# Nanobody mutations at a histidine-rich site on 6-carboxy-5,6,7,8-tetrahydropterin synthase

This site on bacterial 6-carboxy-5,6,7,8-tetrahydropterin synthase mixes histidines, lysines and glutamates with small residues and a few hydrophobic ones. A binder has to cover that uneven surface while compensating the polar groups it takes away from water. Here the binder is a 124-residue nanobody, and a script chooses the mutations.

Target sequence: MYKAKVISYFSAAHFLRNYKGKCEKLHGHNWKVEVVLSKKSLNKTGMVMDFNEIKKILNEVLKDLDHKCLNELDYFKKKNPSSEEIACYIWLNLRKSIKYPSWLEEVRVWETENSCAIFSQKKG

Starting nanobody: QVQLQESGGGLVQAGGSLRLSCAASGRTSSIFLLGWFRQAPGKEREFVATVFWSVGNAVYADFVKGRFTLSRDNAKNMVYLQMNSLKPEDTAVYYCGAIRPSTGGSGGSYADYWGQGTQVTVSS

Co-folded model of the target and the binder:
């Protein structure tokens, strides 16, 4: 398997419903997002997919989150905008934009330098 | 290293309007969110409205629903809270607060810098 990874960022505010603690109140992060694509074979130019193309697609998805209160997005009205749910949101929207959705292996979302949430849903 | 100065509070009859001002000085480039919180006697300080400082997008608490409008004057480092259709329940000390980006999992749930507060009293 050949793999390609791109990294991008977005800034947003959120709060976690039904949670006792500091995160239940509005606060914000600069999230780091990693996206991995994988393929068994390379294209004619020897790539999984052009890094610039992957990054453009990712950045278009991230525009919907960037400088927003995530709790106000429809997707997050019934779901807490935890890093896990954010990773799932990004994964679902990337699948709509990538020509072959099966190439999408995982999305990682870093809330801190030490902790990330990962969404990966593959079929055997 | 951010200083915040509120003004514009006062006494107003129910249904009336007030405009609060907050002047920011010092290291204003470090501000992620800037806006308003309030505290009624015997109650916890609560979020009212903030802007993303770099872009001007506003976030509002549900209870202000269309009655309050937050605006930013970037050239003057000012934020304004236009409060319309005031109710006696809006009586509180209103604080300007500045929030920096959270880098830890515990996140700051309240502002990193506070002004001195300005009293708003709404009589019936």
């Amino acid at each position: 398997m050949y793999k390609a990874k791109v990294i991008s960022y977005f800034s947003a505010a959120h709060f976690l419903r039904n949670y006792k603690g500091k995160c239940e109140k509005l606060h914000g992060h600069n999230w780091k997002v990693e996206v991995v694509l994988s393929k068994k074979s390379l294209n004619k130019t020897g790539m999984v997919m052009d890094f610039n193309e992957i990054k453009k697609i990712l950045n278009e998805v991230l525009k919907d989150l960037d400088h927003k209160c995530l709790n106000e997005l429809d997707y997050f009205k019934k779901k807490n905008p935890s890093s896990e749910e954010i990773a799932c949101y990004i994964w679902l929207n990337l699948r709509k934009s990538i020509k072959y959705p099966s190439w999408l292996e995982e999305v990682r979302v870093w809330e801190t330098e030490n902790s990330c949430a990962i969404f990966s849903q593959k079929k055997g | 290293q951010v200083q915040l100065q509120e003004s514009g509070g006062g006494l107003v009859q129910a249904g009336g309007s007030l405009r609060l001002s907050c002047a920011a000085s010092g290291r204003t480039s470090s501000i992620f969110l800037l806006g308003w919180f309030r505290q009624a006697p015997g109650k916890e300080r609560e979020f009212v409205a903030t802007v993303f400082w770099s872009v001007g997008n506003a976030v509002y608490a549900d209870f202000v629903k269309g009655r309050f409008t937050l605006s930013r004057d970037n050239a003057k480092n000012m934020v304004y809270l236009q409060m319309n259709s005031l109710k006696p329940e809006d009586t509180a000390v209103y604080y300007c607060g500045a929030i920096r980006p959270s880098t830890g999992g515990s996140g700051g749930s309240y502002a990193d810098y506070w002004g001195q507060g300005t009293q708003v009293t709404v009589s019936s």

Numbering runs sequentially along each chain, with no antibody scheme. Every structure, and every gain or loss described here, is a computational estimate rather than a measurement.

At the start, the binder's CDR1 residue F32 rests on target S11, A12 and G28, while CDR2 gathers around target H67. In CDR3, S102 hydrogen-bonds with target G28 and H29, and Y110 lies against target K25.

## 1. Position 99

I to H at position 99 gives a poorer predicted binder than the starting design. In CDR3, the isoleucine has no consistent contact with the target, whereas the histidine hydrogen-bonds to the backbone of target G28. The contacts do not explain the decline, though the bond may not repay the cost of removing water from a polar ring. The starting design stays.

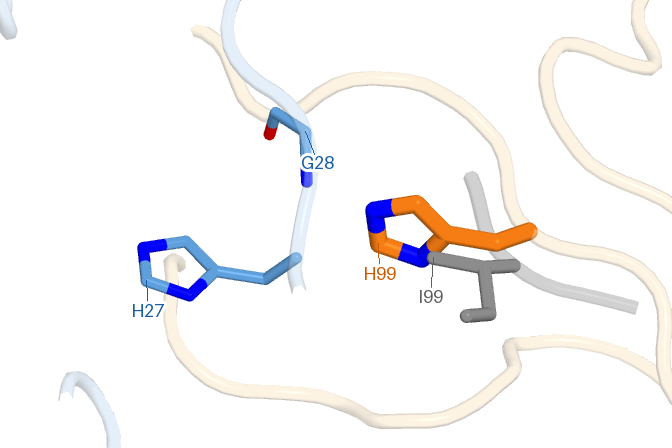
I to H at position 99 near target H27 and G28, with the old side chain gray, the new one orange and target residues blue. Dashes in these pictures mark polar contacts in a single prediction; the discussion ignores those that don't recur across predictions.

## 2. Positions 32, 101 and 108

F to W at position 32, P to G at position 101 and G to S at position 108 together are predicted to bind far worse. No reliable pose emerges, so the new contacts are unknown. Tryptophan may crowd the spot that F32 occupies against target S11, A12 and G28, and glycine may loosen CDR3 where P101 grazes target G28 and N30. None of the mutations is kept.

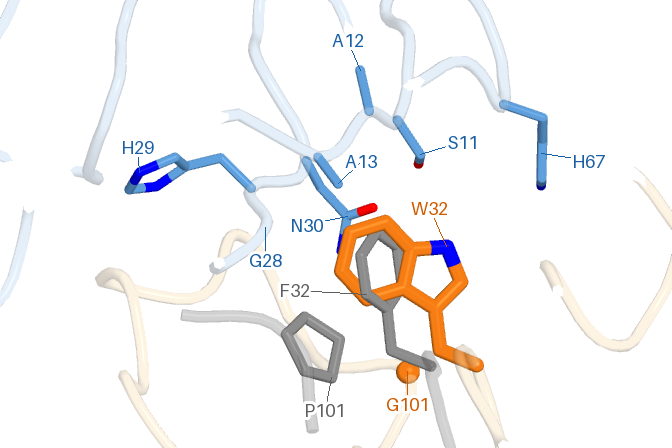
F to W at position 32 and P to G at position 101, with target S11, A12, A13, G28, H29, N30 and H67.

## 3. Positions 99, 106 and 109

The calculation favors the combination of I to H at position 99, S to E at position 106 and S to D at position 109. H99 now packs against target H27. D109 forms a salt bridge with target K25, which the serine only brushed, while E106 stays as marginal to target K22 as its predecessor.

Since H99 alone is disfavored, the gain probably depends on the accompanying acids, with the salt bridge the most visible explanation. This variant becomes the best design so far.

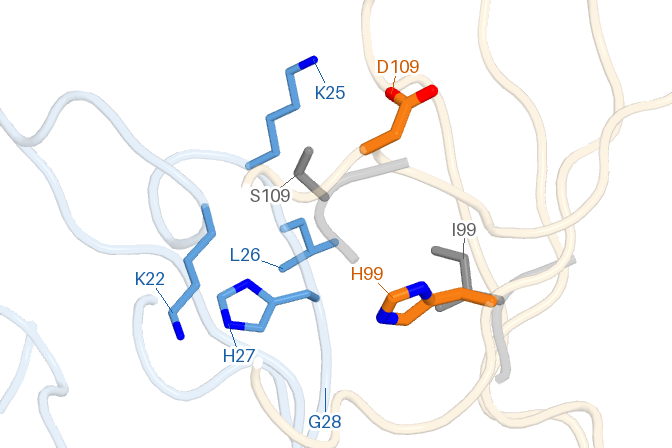
I to H at position 99 and S to D at position 109, with target K22, K25, L26, H27 and G28.

## 4. Positions 55 and 108

V to D at position 55 with G to T at position 108 is expected to hurt badly, and the binder has no dependable pose. Aspartate puts a charge where CDR2's V55 packs on target H67. Threonine adds a branched side chain where G108 skims target K22 and K25. Either could be responsible, and both are dropped.

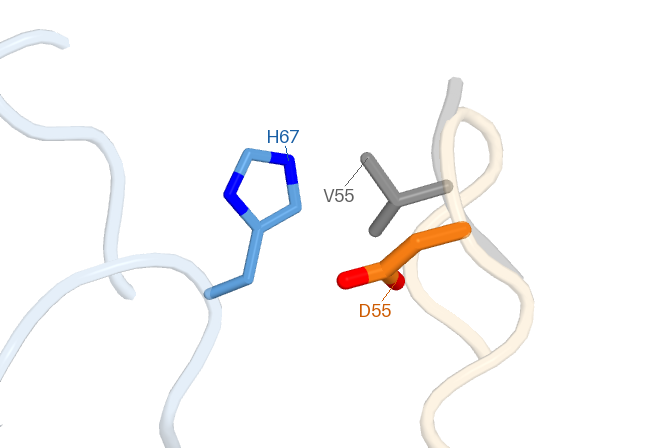
V to D at position 55, beside target H67.

## 5. Positions 105 and 108

G to R at position 105 and G to A at position 108 yield a better predicted binder. Position 105 trades a faint contact with target K22 for faint contacts with target E24, E84 and E111, placing a positive charge near acids. A108 only grazes target K25. Charge attraction and a stiffer, less glycine-rich CDR3 are both plausible contributors. The pair is carried forward.

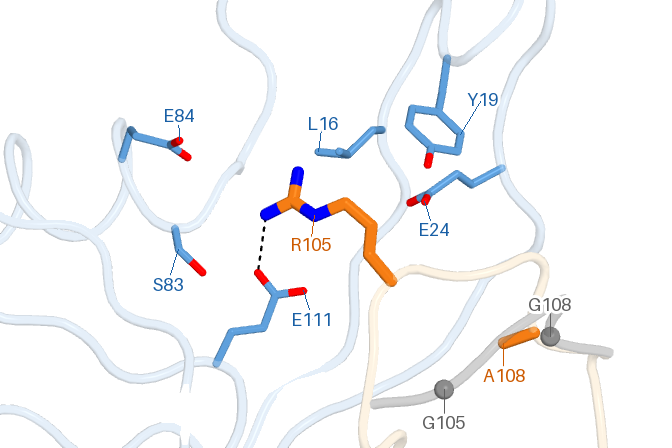
G to R at position 105 and G to A at position 108, with the old binder laid onto the new pose and target L16, Y19, E24, S83, E84 and E111 drawn.

## 6. Position 32

F to L at position 32 is predicted to bind better. Leucine keeps the packing on target G28 but gives up S11 and A12. Meanwhile, binder P101 gains packing on target H29, and binder A108 on target H27. The smaller side chain may let CDR3 settle closer, so a residue can help while touching less.

L32 joins the best design so far. In this model, R105 also lies along target L16, Y19 and E24 and forms salt bridges with E24 and E111.

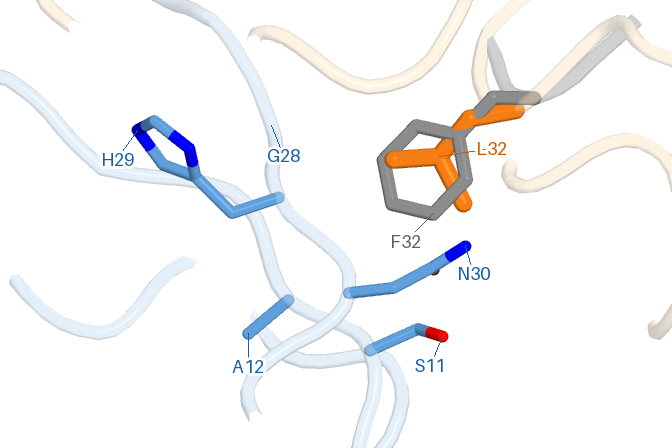
F to L at position 32, with target S11, A12, G28, H29 and N30.

## 7. Positions 103 and 109

T to I at position 103 with D to N at position 109 is strongly disfavored by the calculation. The threonine hardly reaches target T112, whereas isoleucine packs on target Y9, N30 and K32. Neutral N109 loses the salt bridge to target K25 and merely brushes H27. Binder S102 also loses its hydrogen bonds to target G28 and H29. The new packing seems a poor exchange for these polar links, and neither mutation is retained.

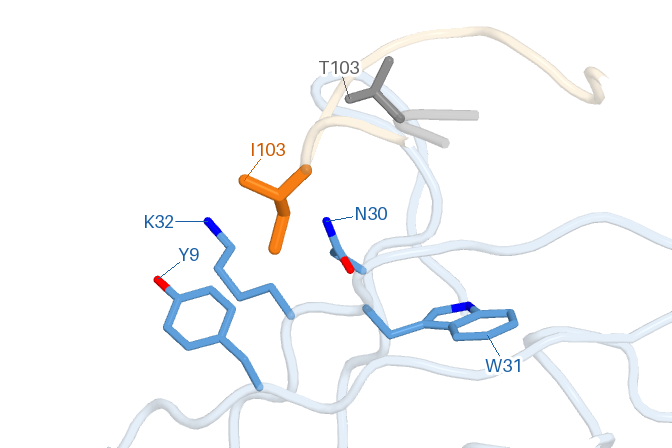
T to I at position 103, with the old binder laid onto the new pose and target Y9, N30, W31 and K32 drawn.

## 8. Positions 105, 109 and 110

R to W at position 105, D to E at position 109 and Y to E at position 110 make a much poorer predicted binder. Tryptophan keeps none of the arginine's packing or salt bridges. E109 pairs with target K22 instead of K25, while E110 packs on K25 and takes over that salt bridge. Pairing both lysines apparently cannot offset losing the arginine, the tyrosine ring or both. The variant is set aside.

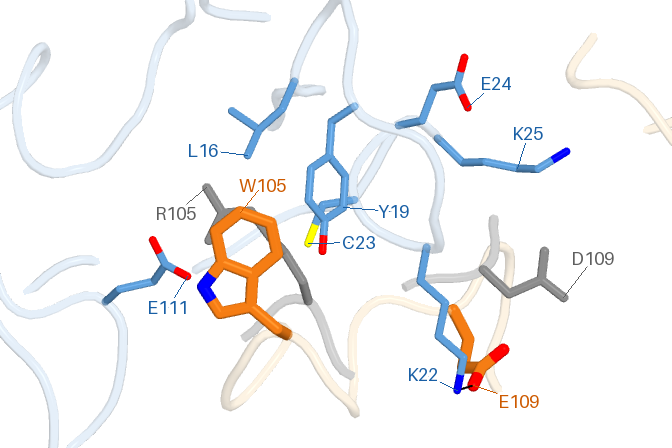
R to W at position 105 and D to E at position 109, with target L16, Y19, K22, C23, E24, K25 and E111.

## 9. Position 110

On its own, Y to H at position 110 is predicted to bind much worse. Histidine still packs on target K25, but binder A108 loses its packing on target H27. The larger tyrosine ring may cover the lysine's aliphatic stem better and help position the neighboring loop. Y110 stays.

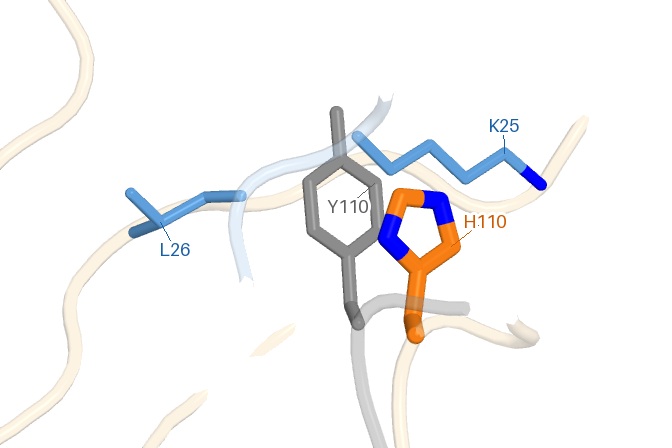
Y to H at position 110, with target K25 and L26.

## 10. Positions 50, 102 and 108

The calculation strongly disfavors T to H at position 50, S to K at position 102 and A to H at position 108 as a set. In CDR2, H50 packs on target L26, which threonine scarcely touches. H108 keeps the contact with target H27. K102 adds packing on target H27 and H29 and preserves the main-chain hydrogen bonds, but loses serine's additional bond to the G28 backbone. That loss, or crowding from the larger side chains, may explain the result. All are discarded.

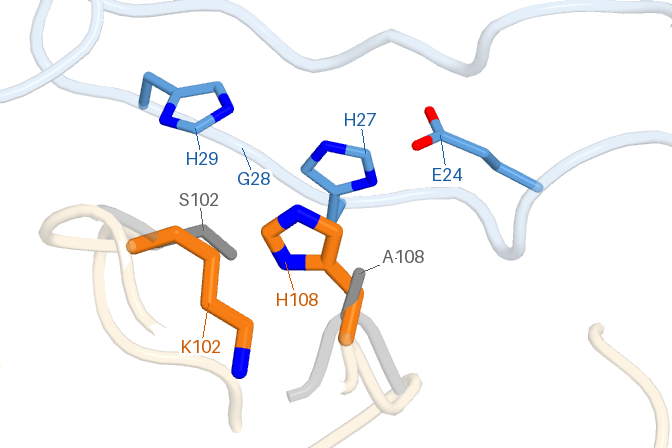
S to K at position 102 and A to H at position 108, with target E24, H27, G28 and H29.

## 11. Positions 32, 99 and 109

L to F at position 32, H to I at position 99 and D to S at position 109 restore starting residues and are expected to hurt greatly. F32 spreads over target S11, A12, G28 and H29, and binder S102 gains packing on H27. However, I99 loses the histidine's packing on target H27 and its bond to G28, and S109 loses the K25 salt bridge. Binder P101 and A108 also come away from target H29 and H27, respectively, consistent with phenylalanine holding CDR3 off the surface. The reversions are not kept.

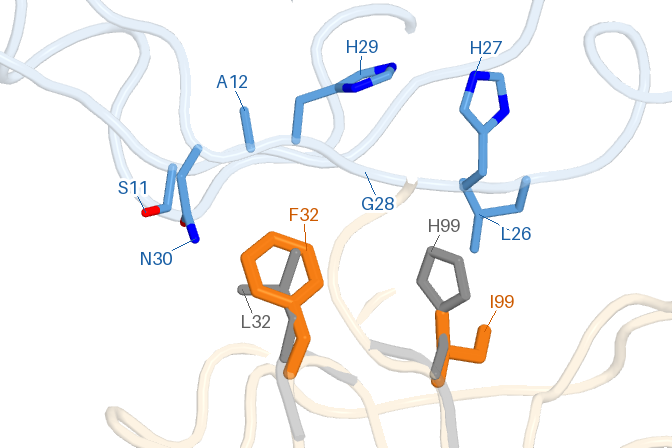
L to F at position 32 and H to I at position 99, with target S11, A12, L26, H27, G28, H29 and N30.

## 12. Positions 50, 101 and 104

With T to V at position 50, P to N at position 101 and G to K at position 104, predicted binding is far worse. V50 stays marginal to target L26. N101 only grazes target S11 and N30, where proline packs on H29 and N30, and K104 finds no steady partner.

The pose shifts, bringing binder L33 onto target A13 and breaking the hydrogen bonds from binder S102 to target G28 and H29. The proline and glycine may shape the loop that presents S102. The best design so far is unchanged.

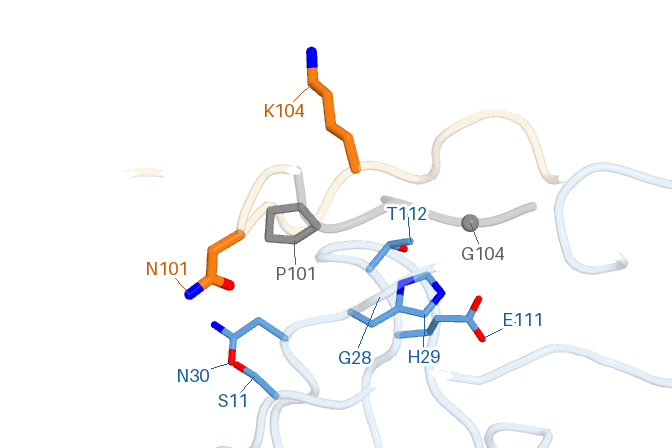
P to N at position 101 and G to K at position 104, with target S11, G28, H29, N30, E111 and T112.

## 13. Position 99

H to F at position 99 produces a far poorer predicted binder. Phenylalanine cannot replace the histidine's hydrogen bond to target G28, and it leaves H27 for a glancing contact with L26. Binder L33 gains target A13, but S102 loses a bond to G28, A108 leaves H27 and D109 loses K25. In this version of CDR3, the polar ring seems to support the surrounding contacts, although it does not help the starting design. H99 stays.

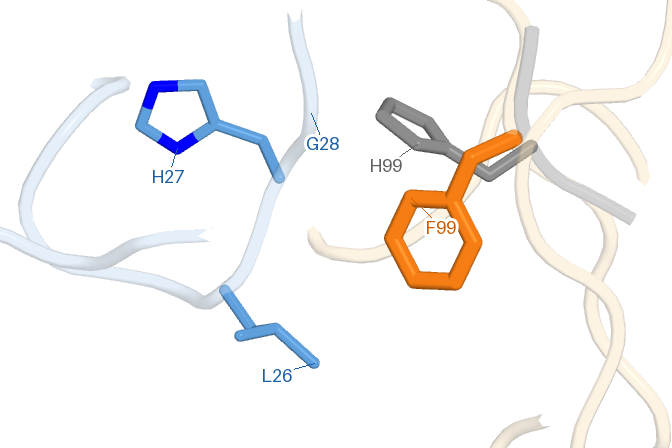
H to F at position 99, with target L26, H27 and G28.

## 14. Positions 54, 109 and 110

S to A at position 54, D to E at position 109 and Y to F at position 110 are together heavily disfavored. A54 gives up a faint contact with target H67, and E109 loses the K25 salt bridge despite keeping its charge. F110 still packs on K25. Binder R105 adds a salt bridge to target E84, but A108 leaves H27. Side-chain length at 109 or the hydroxyl at 110 may matter, though this variant cannot separate them. It is not carried forward.

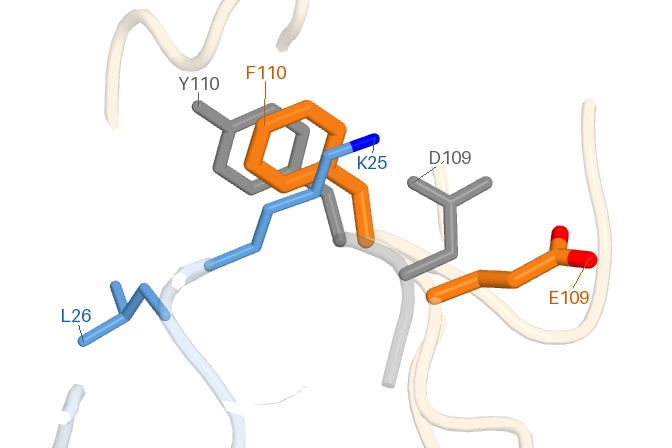
Y to F at position 110 and D to E at position 109, with target K25 and L26.

## 15. Positions 32, 105 and 108

L to F at position 32, R to S at position 105 and A to E at position 108 are predicted to bind far worse, leaving no trustworthy pose. The variant returns bulk beside target G28, removes the arginine that pairs with target E24 and E111, and puts a charge where alanine meets target H27. Any of these could contribute, and none is kept.

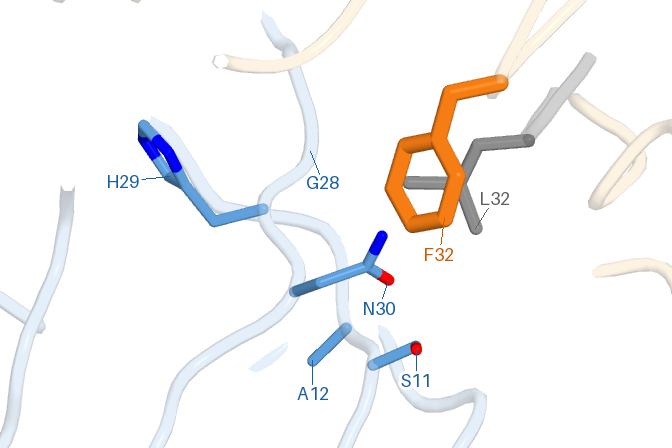
L to F at position 32, with target S11, A12, G28, H29 and N30.

## What the predictions favor

The best design overall is variant 6, which carries L32, H99, R105, E106, A108 and D109. It is a far better predicted binder than the start, with a confidently modelled interface.

Final nanobody: QVQLQESGGGLVQAGGSLRLSCAASGRTSSILLLGWFRQAPGKEREFVATVFWSVGNAVYADFVKGRFTLSRDNAKNMVYLQMNSLKPEDTAVYYCGAHRPSTGREGADYADYWGQGTQVTVSS

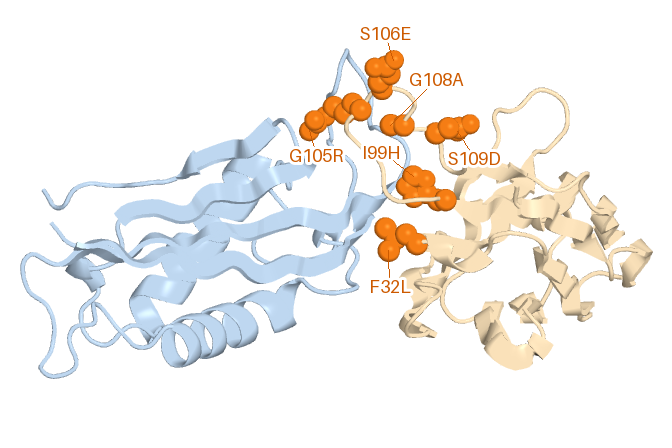
The final complex, with the target pale blue, the binder pale orange and side chains that differ from the start as orange spheres.

The predictions favor a CDR3 fitted closely to target H27, G28 and H29. Binder S102 supplies hydrogen bonds, P101 and A108 supply compact packing, and H99 does both once its neighbors suit it. Position 32 does better with leucine than with phenylalanine.

Around this core, the favored design pairs charges: arginine at 105 meets target E24 and E111, and aspartate at 109 meets target K25, with tyrosine at 110 lying against the same lysine. Binder F47, F52, V55 and V59 provide hydrophobic packing on target L26, A12, A13 and H67 to C69. Binder N57 bonds to the H67 backbone, and framework K65 pairs with target E72. Most of these outer positions are untested.

The clearest things to avoid are phenylalanine at 32 or 99 and histidine at 110. Variants that disturb the S102 hydrogen bonds, remove R105 or replace D109 also fare poorly in the calculation, even when they add contacts elsewhere.